# Reading a minibinder interface on a YdhG-like protein

A loop tyrosine stands out on our target, a YdhG-like domain-containing protein from Dyadobacter: both a strand and a helix of the 64-residue binder lean against it. All structures here are predicted, and the verdicts on binding are computed from them rather than measured.

Target sequence: MRDIDRYFMEKPEPARSCLVALRHLILSFDPQIREDWQYKMPFYKLGPKRLCYLWTEKKAGTPYLGIVDGYLLDHPLLLAEKRSRMKILLINPAEDLPLETIHEILEKARANLRIQ

Starting binder: KKVYKVRFLPPDDDDDDDNEENAPEIFEKLDEVEDYFTKGDTEKGEKIVDYLESNFYVSVELEQ

Predicted structure:
């Protein structure tokens, strides 16, 4: 079993189902996105550039979508907190995915990668 | 050109949850290191490498 598959399968519910849904949503967003296991993290890449990753908060285990170049993007729901570059979108695993918000954020993040 | 080799070291006991829970922070700091070395600011890059190796169970090597 690949390490990335183990990462998703070992998460407790409800986070596991949420992260699996997010995984599929990101991959469907752009057919050129490739999933990769780097730094013990599931990354989503466009060519050599890292678009985003999936993770959970330390305290509550809340799933989140991490935007690698978050400092280039402002959105009301993206949180920097103590991060110097990255920002996160917290996902409530008890609710349907906020598809419009996620799509909007991914579009902006992809646009930022293309400018660079 | 700048490529990192990052080795996640096991802790002295079998408790390495700190590295897994801290992976995004470790990655972000490594991304900063790469930028500093690319800009030629080796002093700042080396300080961040020292921070990483002092605070987490990792070993950082830079390749070109």
């Amino acid at each position: 079993m690949r390490d990335i598959d183990r990462y998703f399968m070992e998460k407790p519910e409800p986070a596991r189902s949420c992260l699996v849904a997010l995984r599929h949503l990101i991959l469907s967003f752009d057919p050129q996105i490739r999933e990769d296991w780097q730094y013990k993290m599931p990354f989503y890449k466009l060519g050599p550039k890292r678009l985003c990753y999936l993770w959970t908060e330390k305290k509550a285990g809340t799933p989140y979508l991490g935007i690698v170049d978050g400092y280039l993007l402002d959105h009301p729901l993206l949180l920097a907190e103590k991060r110097s570059r990255m920002k996160i979108l917290l996902i409530n695993p008890a609710e349907d995915l906020p598809l419009e918000t996620i799509h909007e954020i991914l579009e902006k993040a992809r646009a930022n990668l293309r400018i660079q | 050109k700048k490529v990192y080799k990052v080795r996640f070291l096991p802790p002295d006991d079998d408790d390495d949850d700190d590295n897994e829970e801290n992976a995004p922070e470790i990655f972000e700091k490594l991304d900063e290191v790469e930028d500093y070395f690319t800009k030629g600011d080796t002093e700042k890059g080396e300080k961040i490498v020292d921070y990483l190796e002092s605070n987490f169970y990792v070993s950082v090597e830079l390749e070109q």

That tyrosine is Y39. Each variant is compared with the parent sequence, the best design so far, and its changes carry forward only if it improves on that parent.

## 1. F27→N

What happens when F27→N puts a small amide in the binder's first helix? The change is predicted to be severely damaging. F27 lies against target Y39, M41, F43, R50, V68 and M86, whereas the variant finds no reliable binding position. Asparagine is probably too small and polar for this largely hydrophobic patch.

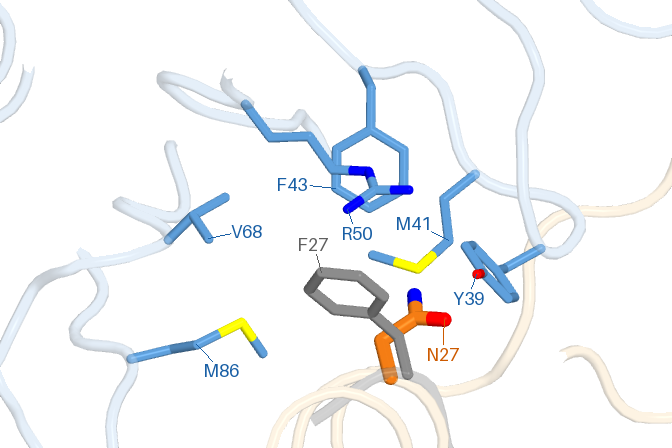
F27→N overlaid on the parent's pose, with the old side chain gray, the new one orange, and target Y39, M41, F43, R50, V68 and M86 blue. Dashes in these pictures mark polar contacts in a single prediction; the text goes by what most predictions agree on, which may be fewer bonds.

## 2. L30→R

How does L30→R fare, one turn along? It too is predicted to be very damaging. Leucine rests on target Y39, and with arginine no convincing complex forms, perhaps because a long, charged side chain disturbs the nonpolar packing against that ring.

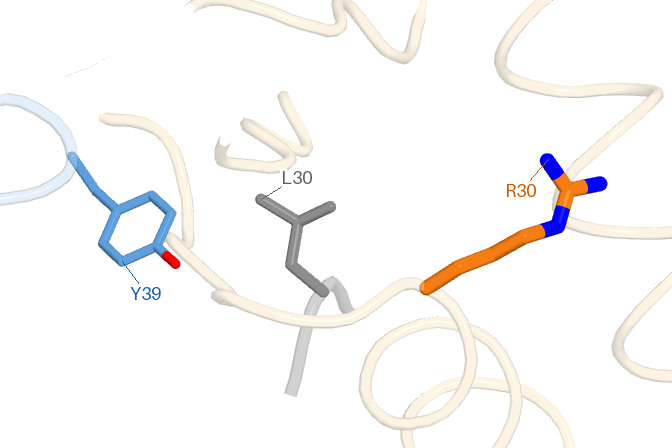
L30→R superimposed on the parent's pose, beside target Y39.

## 3. P11→S, G45→A, E61→K

What about P11→S in a loop, G45→A in the second helix and E61→K in the second strand? Together they are predicted to be advantageous, and this variant becomes the parent sequence. None of these positions steadily touches the target before or after, so contacts do not explain the gain. Alanine generally suits helices better than glycine, but no single change can take the credit.

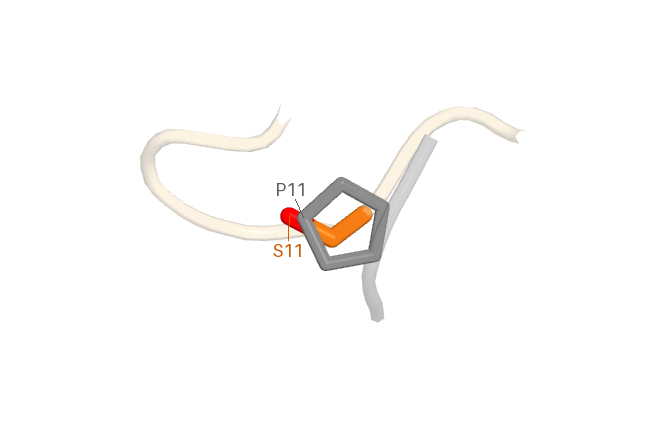
P11→S, with no target residue near enough to draw.

## 4. N22→D

Does adding a charge to the first helix through N22→D matter? It is predicted to be tolerated, with no real gain, so N22 stays. A hydrogen bond to target K58 becomes a salt bridge; apparently either serves about equally well.

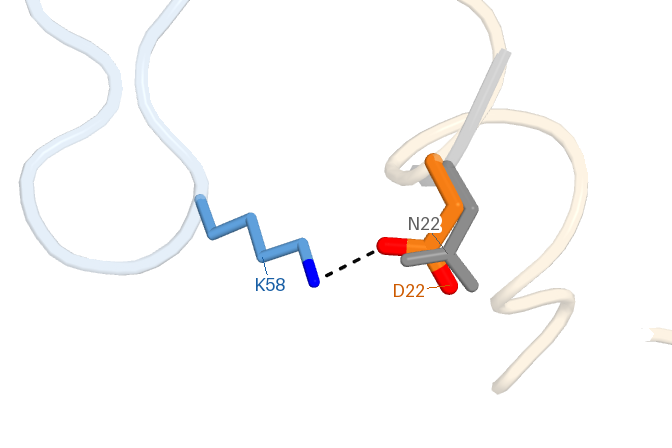
N22→D beside target K58.

## 5. E20→S, P24→R, E32→D

How does the first helix respond to E20→S, P24→R and E32→D? The combination is predicted to be strongly damaging. In the parent, E20 pairs with target K11 and touches W55, P24 nestles against M41, Y53 and W55, and E32 hydrogen-bonds to S84. The variant cannot be placed with confidence. Arginine may fit poorly where proline sits, although its effect is not isolated.

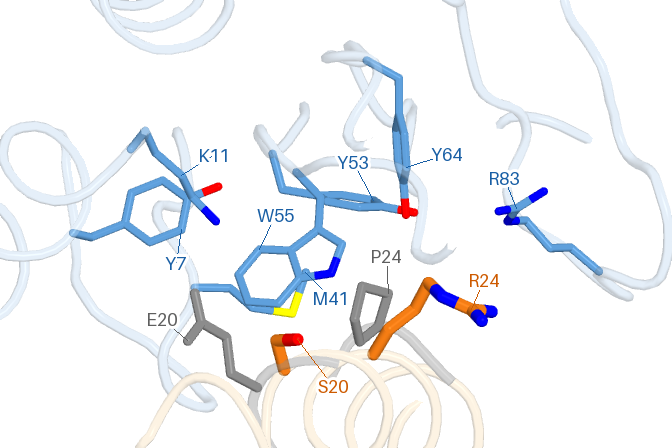
P24→R and E20→S, with target residues including K11, M41, Y53 and W55.

## 6. D16→E, E21→R, F27→L

What follows from D16→E in the loop, with E21→R and F27→L in the helix? Heavy damage is predicted. Leucine keeps target Y39, F43 and M86 but loses M41, R50 and V68, suggesting that it underfills the patch. The binder's salt bridges from position 16 to target K40 and from D31 to target R85 also disappear, and R21 only grazes the target, so the blame may be shared.

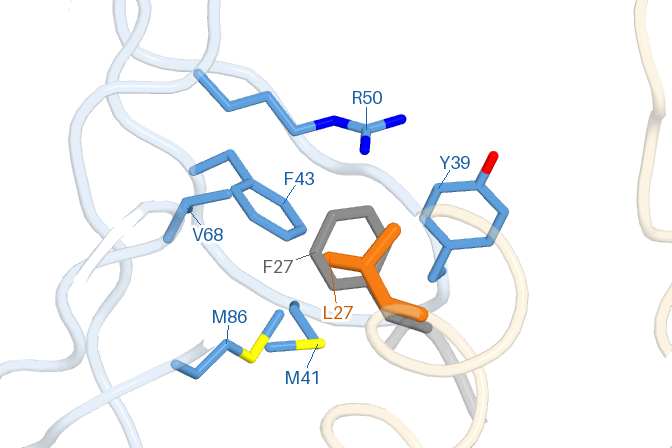
F27→L among target Y39, M41, F43, R50, V68 and M86.

## 7. E32→R

What does reversing a helix charge with E32→R do? The reversal is predicted to be damaging. Glutamate hydrogen-bonds to target S84 and lies against R85; arginine merely brushes S84, and binder D35 loses its salt bridge to R85. Repulsion between the arginines is a plausible cause.

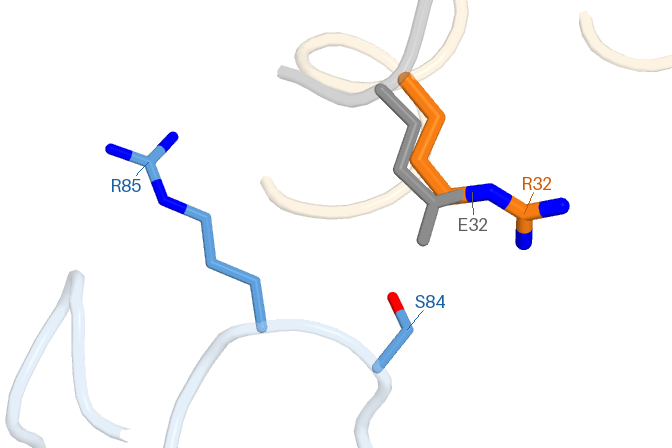
E32→R near target S84 and R85.

## 8. F8→I, D16→E, E32→A

And if F8→I in the first strand joins D16→E and E32→A? This set is predicted to be damaging. Isoleucine gives up the ring's contacts with target Y39 and K40, and alanine loses the hydrogen bond to S84, while E16 keeps the salt bridge to K40. Binder V6 and E20 also lose their packing on target Y39 and W55, respectively. Any of these losses could contribute.

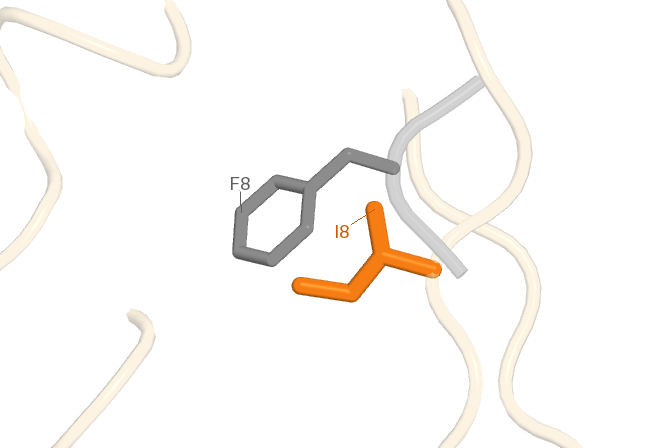
F8→I with the parent overlaid on the new pose and no target residue close enough to show.

## 9. E20→D

Does shortening a helix side chain through E20→D make a difference? The change is predicted to be tolerated, and the parent keeps E20. Glutamate pairs with target K11 and rests on W55, whereas aspartate pairs with K40. The exchange seems roughly even.

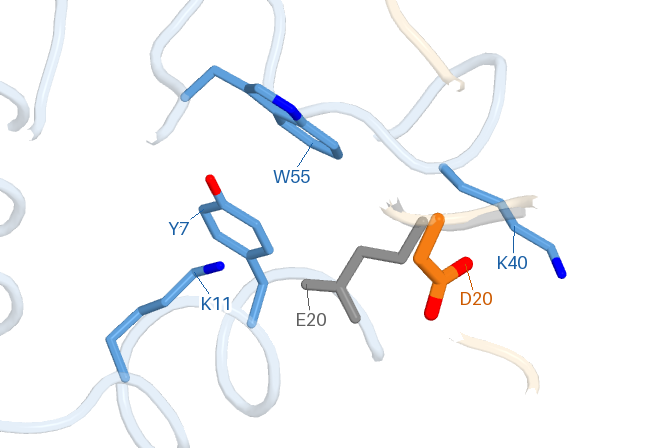
E20→D with target Y7, K11, K40 and W55.

## 10. F8→Y

What does F8→Y bring to the first strand? The added hydroxyl is predicted to be advantageous, and Y8 enters the parent sequence. Both rings lie against target Y39 and K40, while binder E20 loses its packing on W55. A more polar ring may suit the neighboring lysine, but the contacts alone do not account for the improvement.

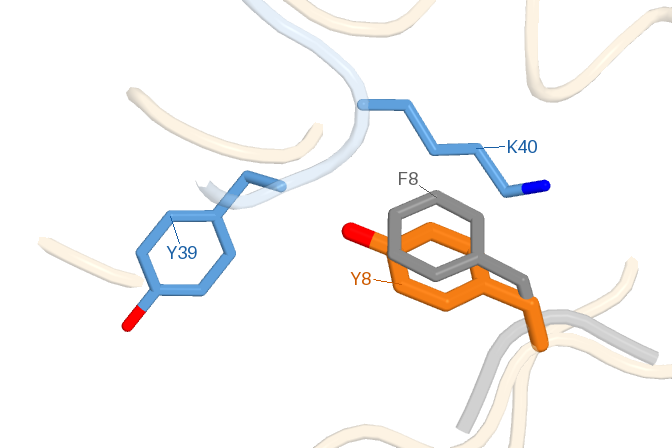
F8→Y beside target Y39 and K40.

## 11. P24→W

What comes of enlarging a helix residue with P24→W? The prediction is severe damage. Proline fits against target M41, Y53 and W55, and with tryptophan no dependable arrangement emerges. The indole is probably too bulky for that spot as the helix normally sits.

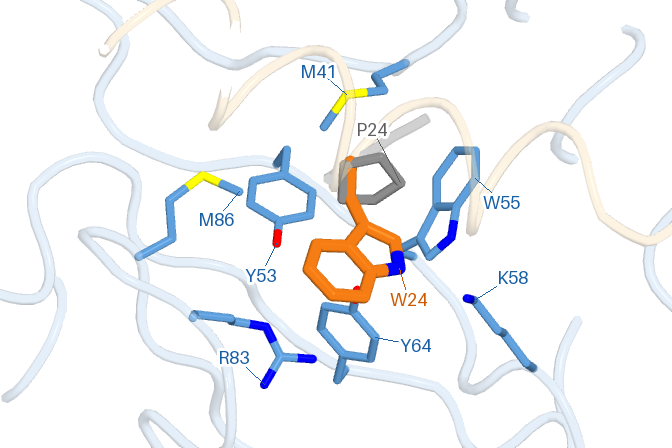
P24→W laid over the parent's pose, with target residues including M41, Y53 and W55.

## 12. V6→W, Y8→N, P24→I

How do V6→W and Y8→N in the strand combine with P24→I? They are predicted to be highly damaging. The parent uses V6 against target Y39, Y8 against Y39 and K40, and P24 against M41, Y53 and W55. With all these shapes altered, the binder's placement becomes uncertain, and the causes cannot be separated.

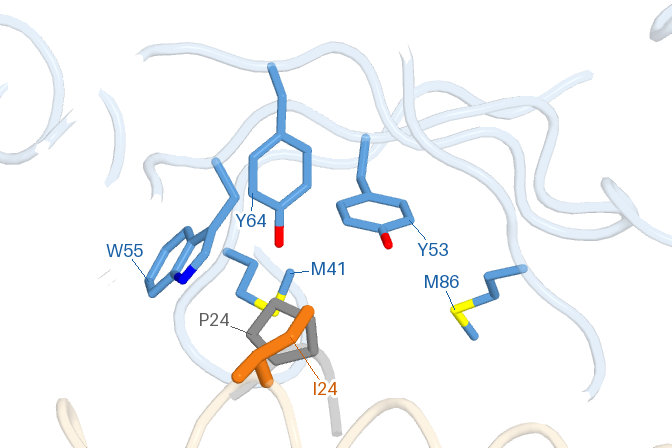
P24→I with target M41, Y53, W55, Y64 and M86.

## 13. E21→A

What if E21→A trims a glutamate from the first helix? This is predicted to be tolerated but brings no benefit, so E21 remains. Either side chain only skims target W55 and K58, suggesting there is little to lose.

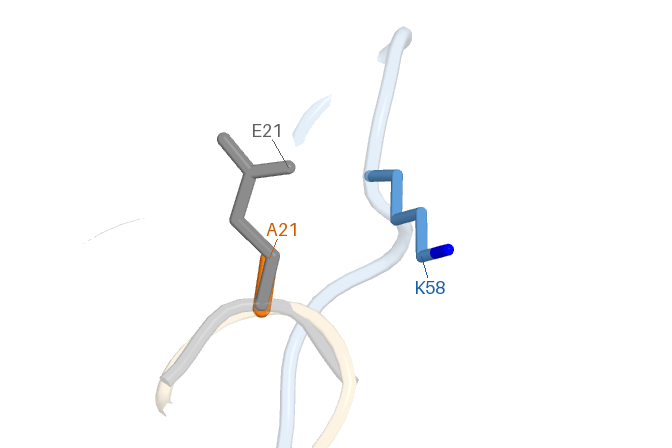
E21→A near target K58.

## 14. S59→K

Does S59→K in the second strand have an effect? It is predicted to be damaging. Neither residue makes lasting contact with the target, so the interface offers no direct explanation. Added positive charge might be unwelcome when the site is rich in lysine and arginine, though that is conjecture.

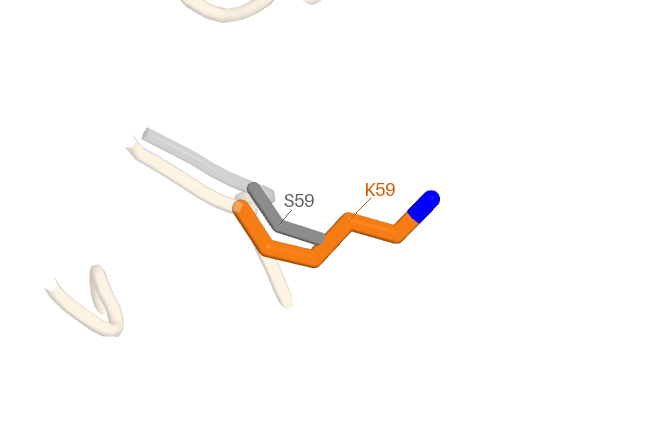
S59→K, with no target residue within drawing distance.

## 15. D17→K

How about reversing a loop charge with D17→K? Damage is predicted here as well. Aspartate lightly touches target K40, while lysine has no steady partner. A weak attraction may have turned into repulsion.

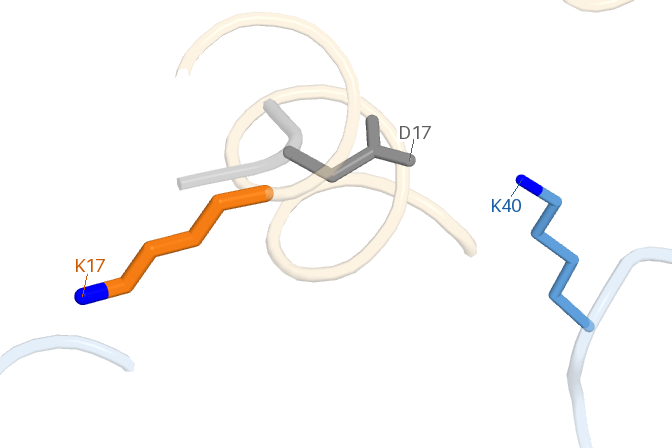
D17→K near target K40.

## 16. A23→Q, K29→T, D35→W

Where do the helix changes A23→Q, K29→T and D35→W lead? They are predicted to be very damaging, leaving no trustworthy complex. In the parent, A23 tucks against target M41 and W55, D35 pairs with R85, and K29 has no steady contact. Crowding at position 23 and removal of the acid at 35 are both plausible causes.

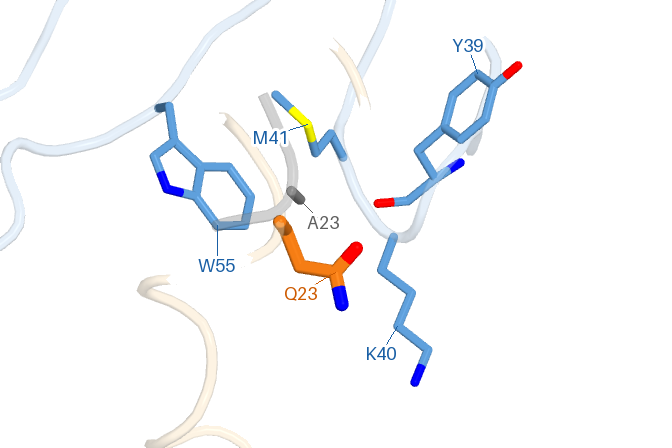
A23→Q with target Y39, K40, M41 and W55.

## 17. E20→I, E28→Y, K29→R

What would you expect from E20→I, E28→Y and K29→R? The trio is predicted to be severely damaging. E20 now only brushes the target, but E28 lies along its R83–M86 loop, hydrogen-bonding to the backbone of S84, R85 and M86. Tyrosine is unlikely to reproduce that carboxylate network, which may be why the variant docks so uncertainly.

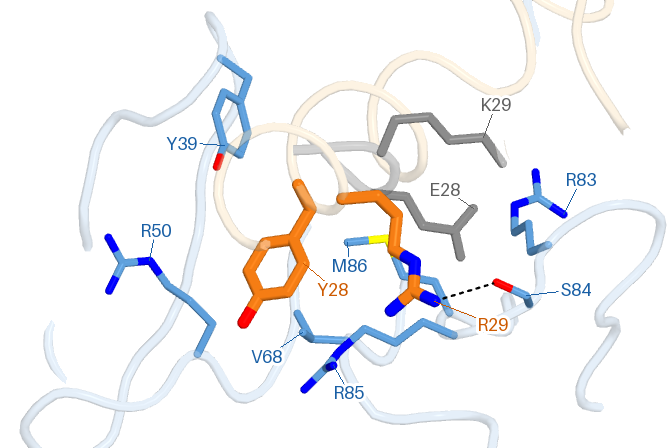
E28→Y and K29→R, with target residues including R83, S84, R85 and M86.

## 18. A23→P, K29→F, D31→V

And A23→P with K29→F and D31→V? Again the changes are predicted to be strongly damaging, with no clear binding mode. Valine cannot keep D31's salt bridge to target R85, and a proline next to binder P24 could distort the helix where it meets target M41 and W55.

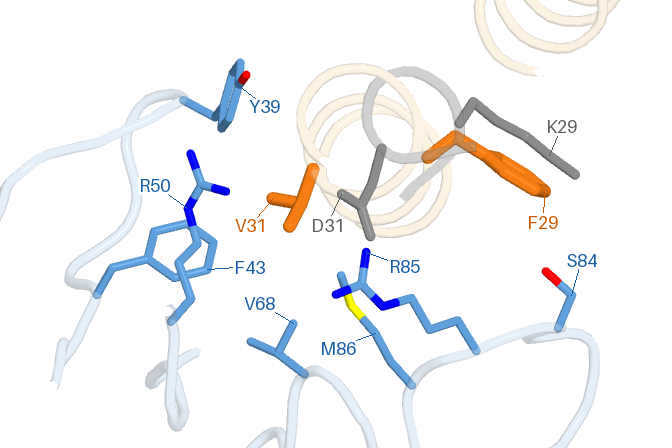
D31→V and K29→F, with target residues including Y39, R50, S84 and R85.

## 19. P24→Y, F27→E, K29→L

What happens when P24→Y, F27→E and K29→L move an aromatic ring along the helix? The result is predicted to be damaging. The binder adopts a different pose, in which Y24 takes over the target patch F27 held, E27 hydrogen-bonds to target Y39, and L29 grazes S84 and R85. Refilling the patch with a ring may explain why the loss is milder than for other variants at positions 24 and 27.

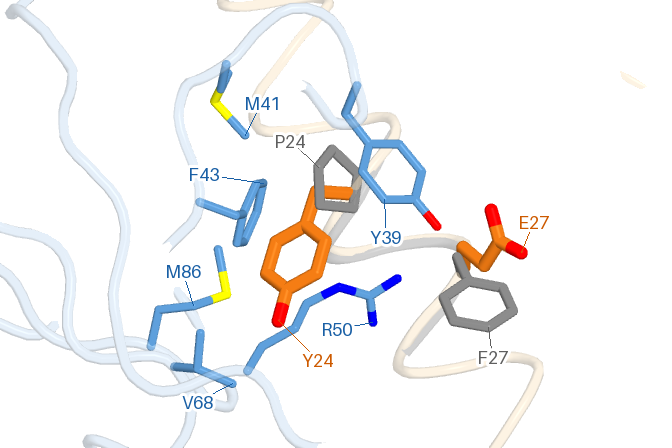
P24→Y and F27→E, with the parent overlaid on the new pose among target Y39, M41, F43, R50, V68 and M86.

## What does this target want?

The best design carries P11→S, G45→A, E61→K and F8→Y. Its interface is confidently modelled, and it is predicted to bind far better than the start.

Final binder: KKVYKVRYLPSDDDDDDDNEENAPEIFEKLDEVEDYFTKGDTEKAEKIVDYLESNFYVSVKLEQ

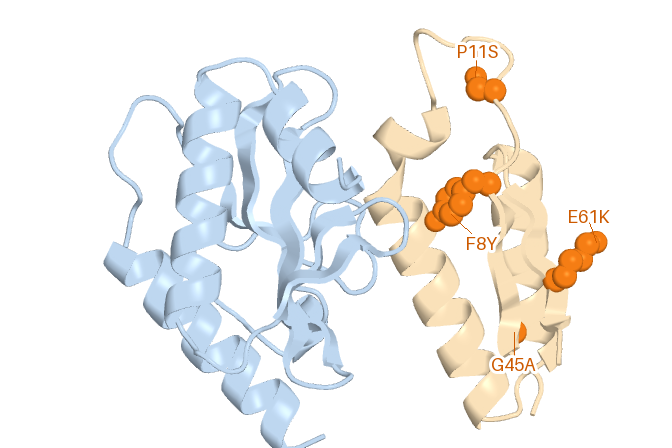
The final complex, with the target pale blue, the binder pale orange and side chains that differ from the start as orange spheres.

The predictions favor an aromatic ring at binder position 27, covering the target patch around M41, F43 and M86, with compact A23 and P24 against M41 and W55. Around target Y39 they favor nonpolar V6 and L30 and an aromatic residue at position 8, preferably tyrosine. Along the target's R83–M86 loop they favor acids: E28 for the backbone, E32 for S84, and D31 and D35 for R85. The evidence for positions 6, 23, 28, 31 and 35 is less direct, since they change only in combination.

Positions 20 to 22 tolerate modest changes. The predictions argue against shrinking F27, adding bulk at 24, or placing positive charge at 17, 30, 32 or 59.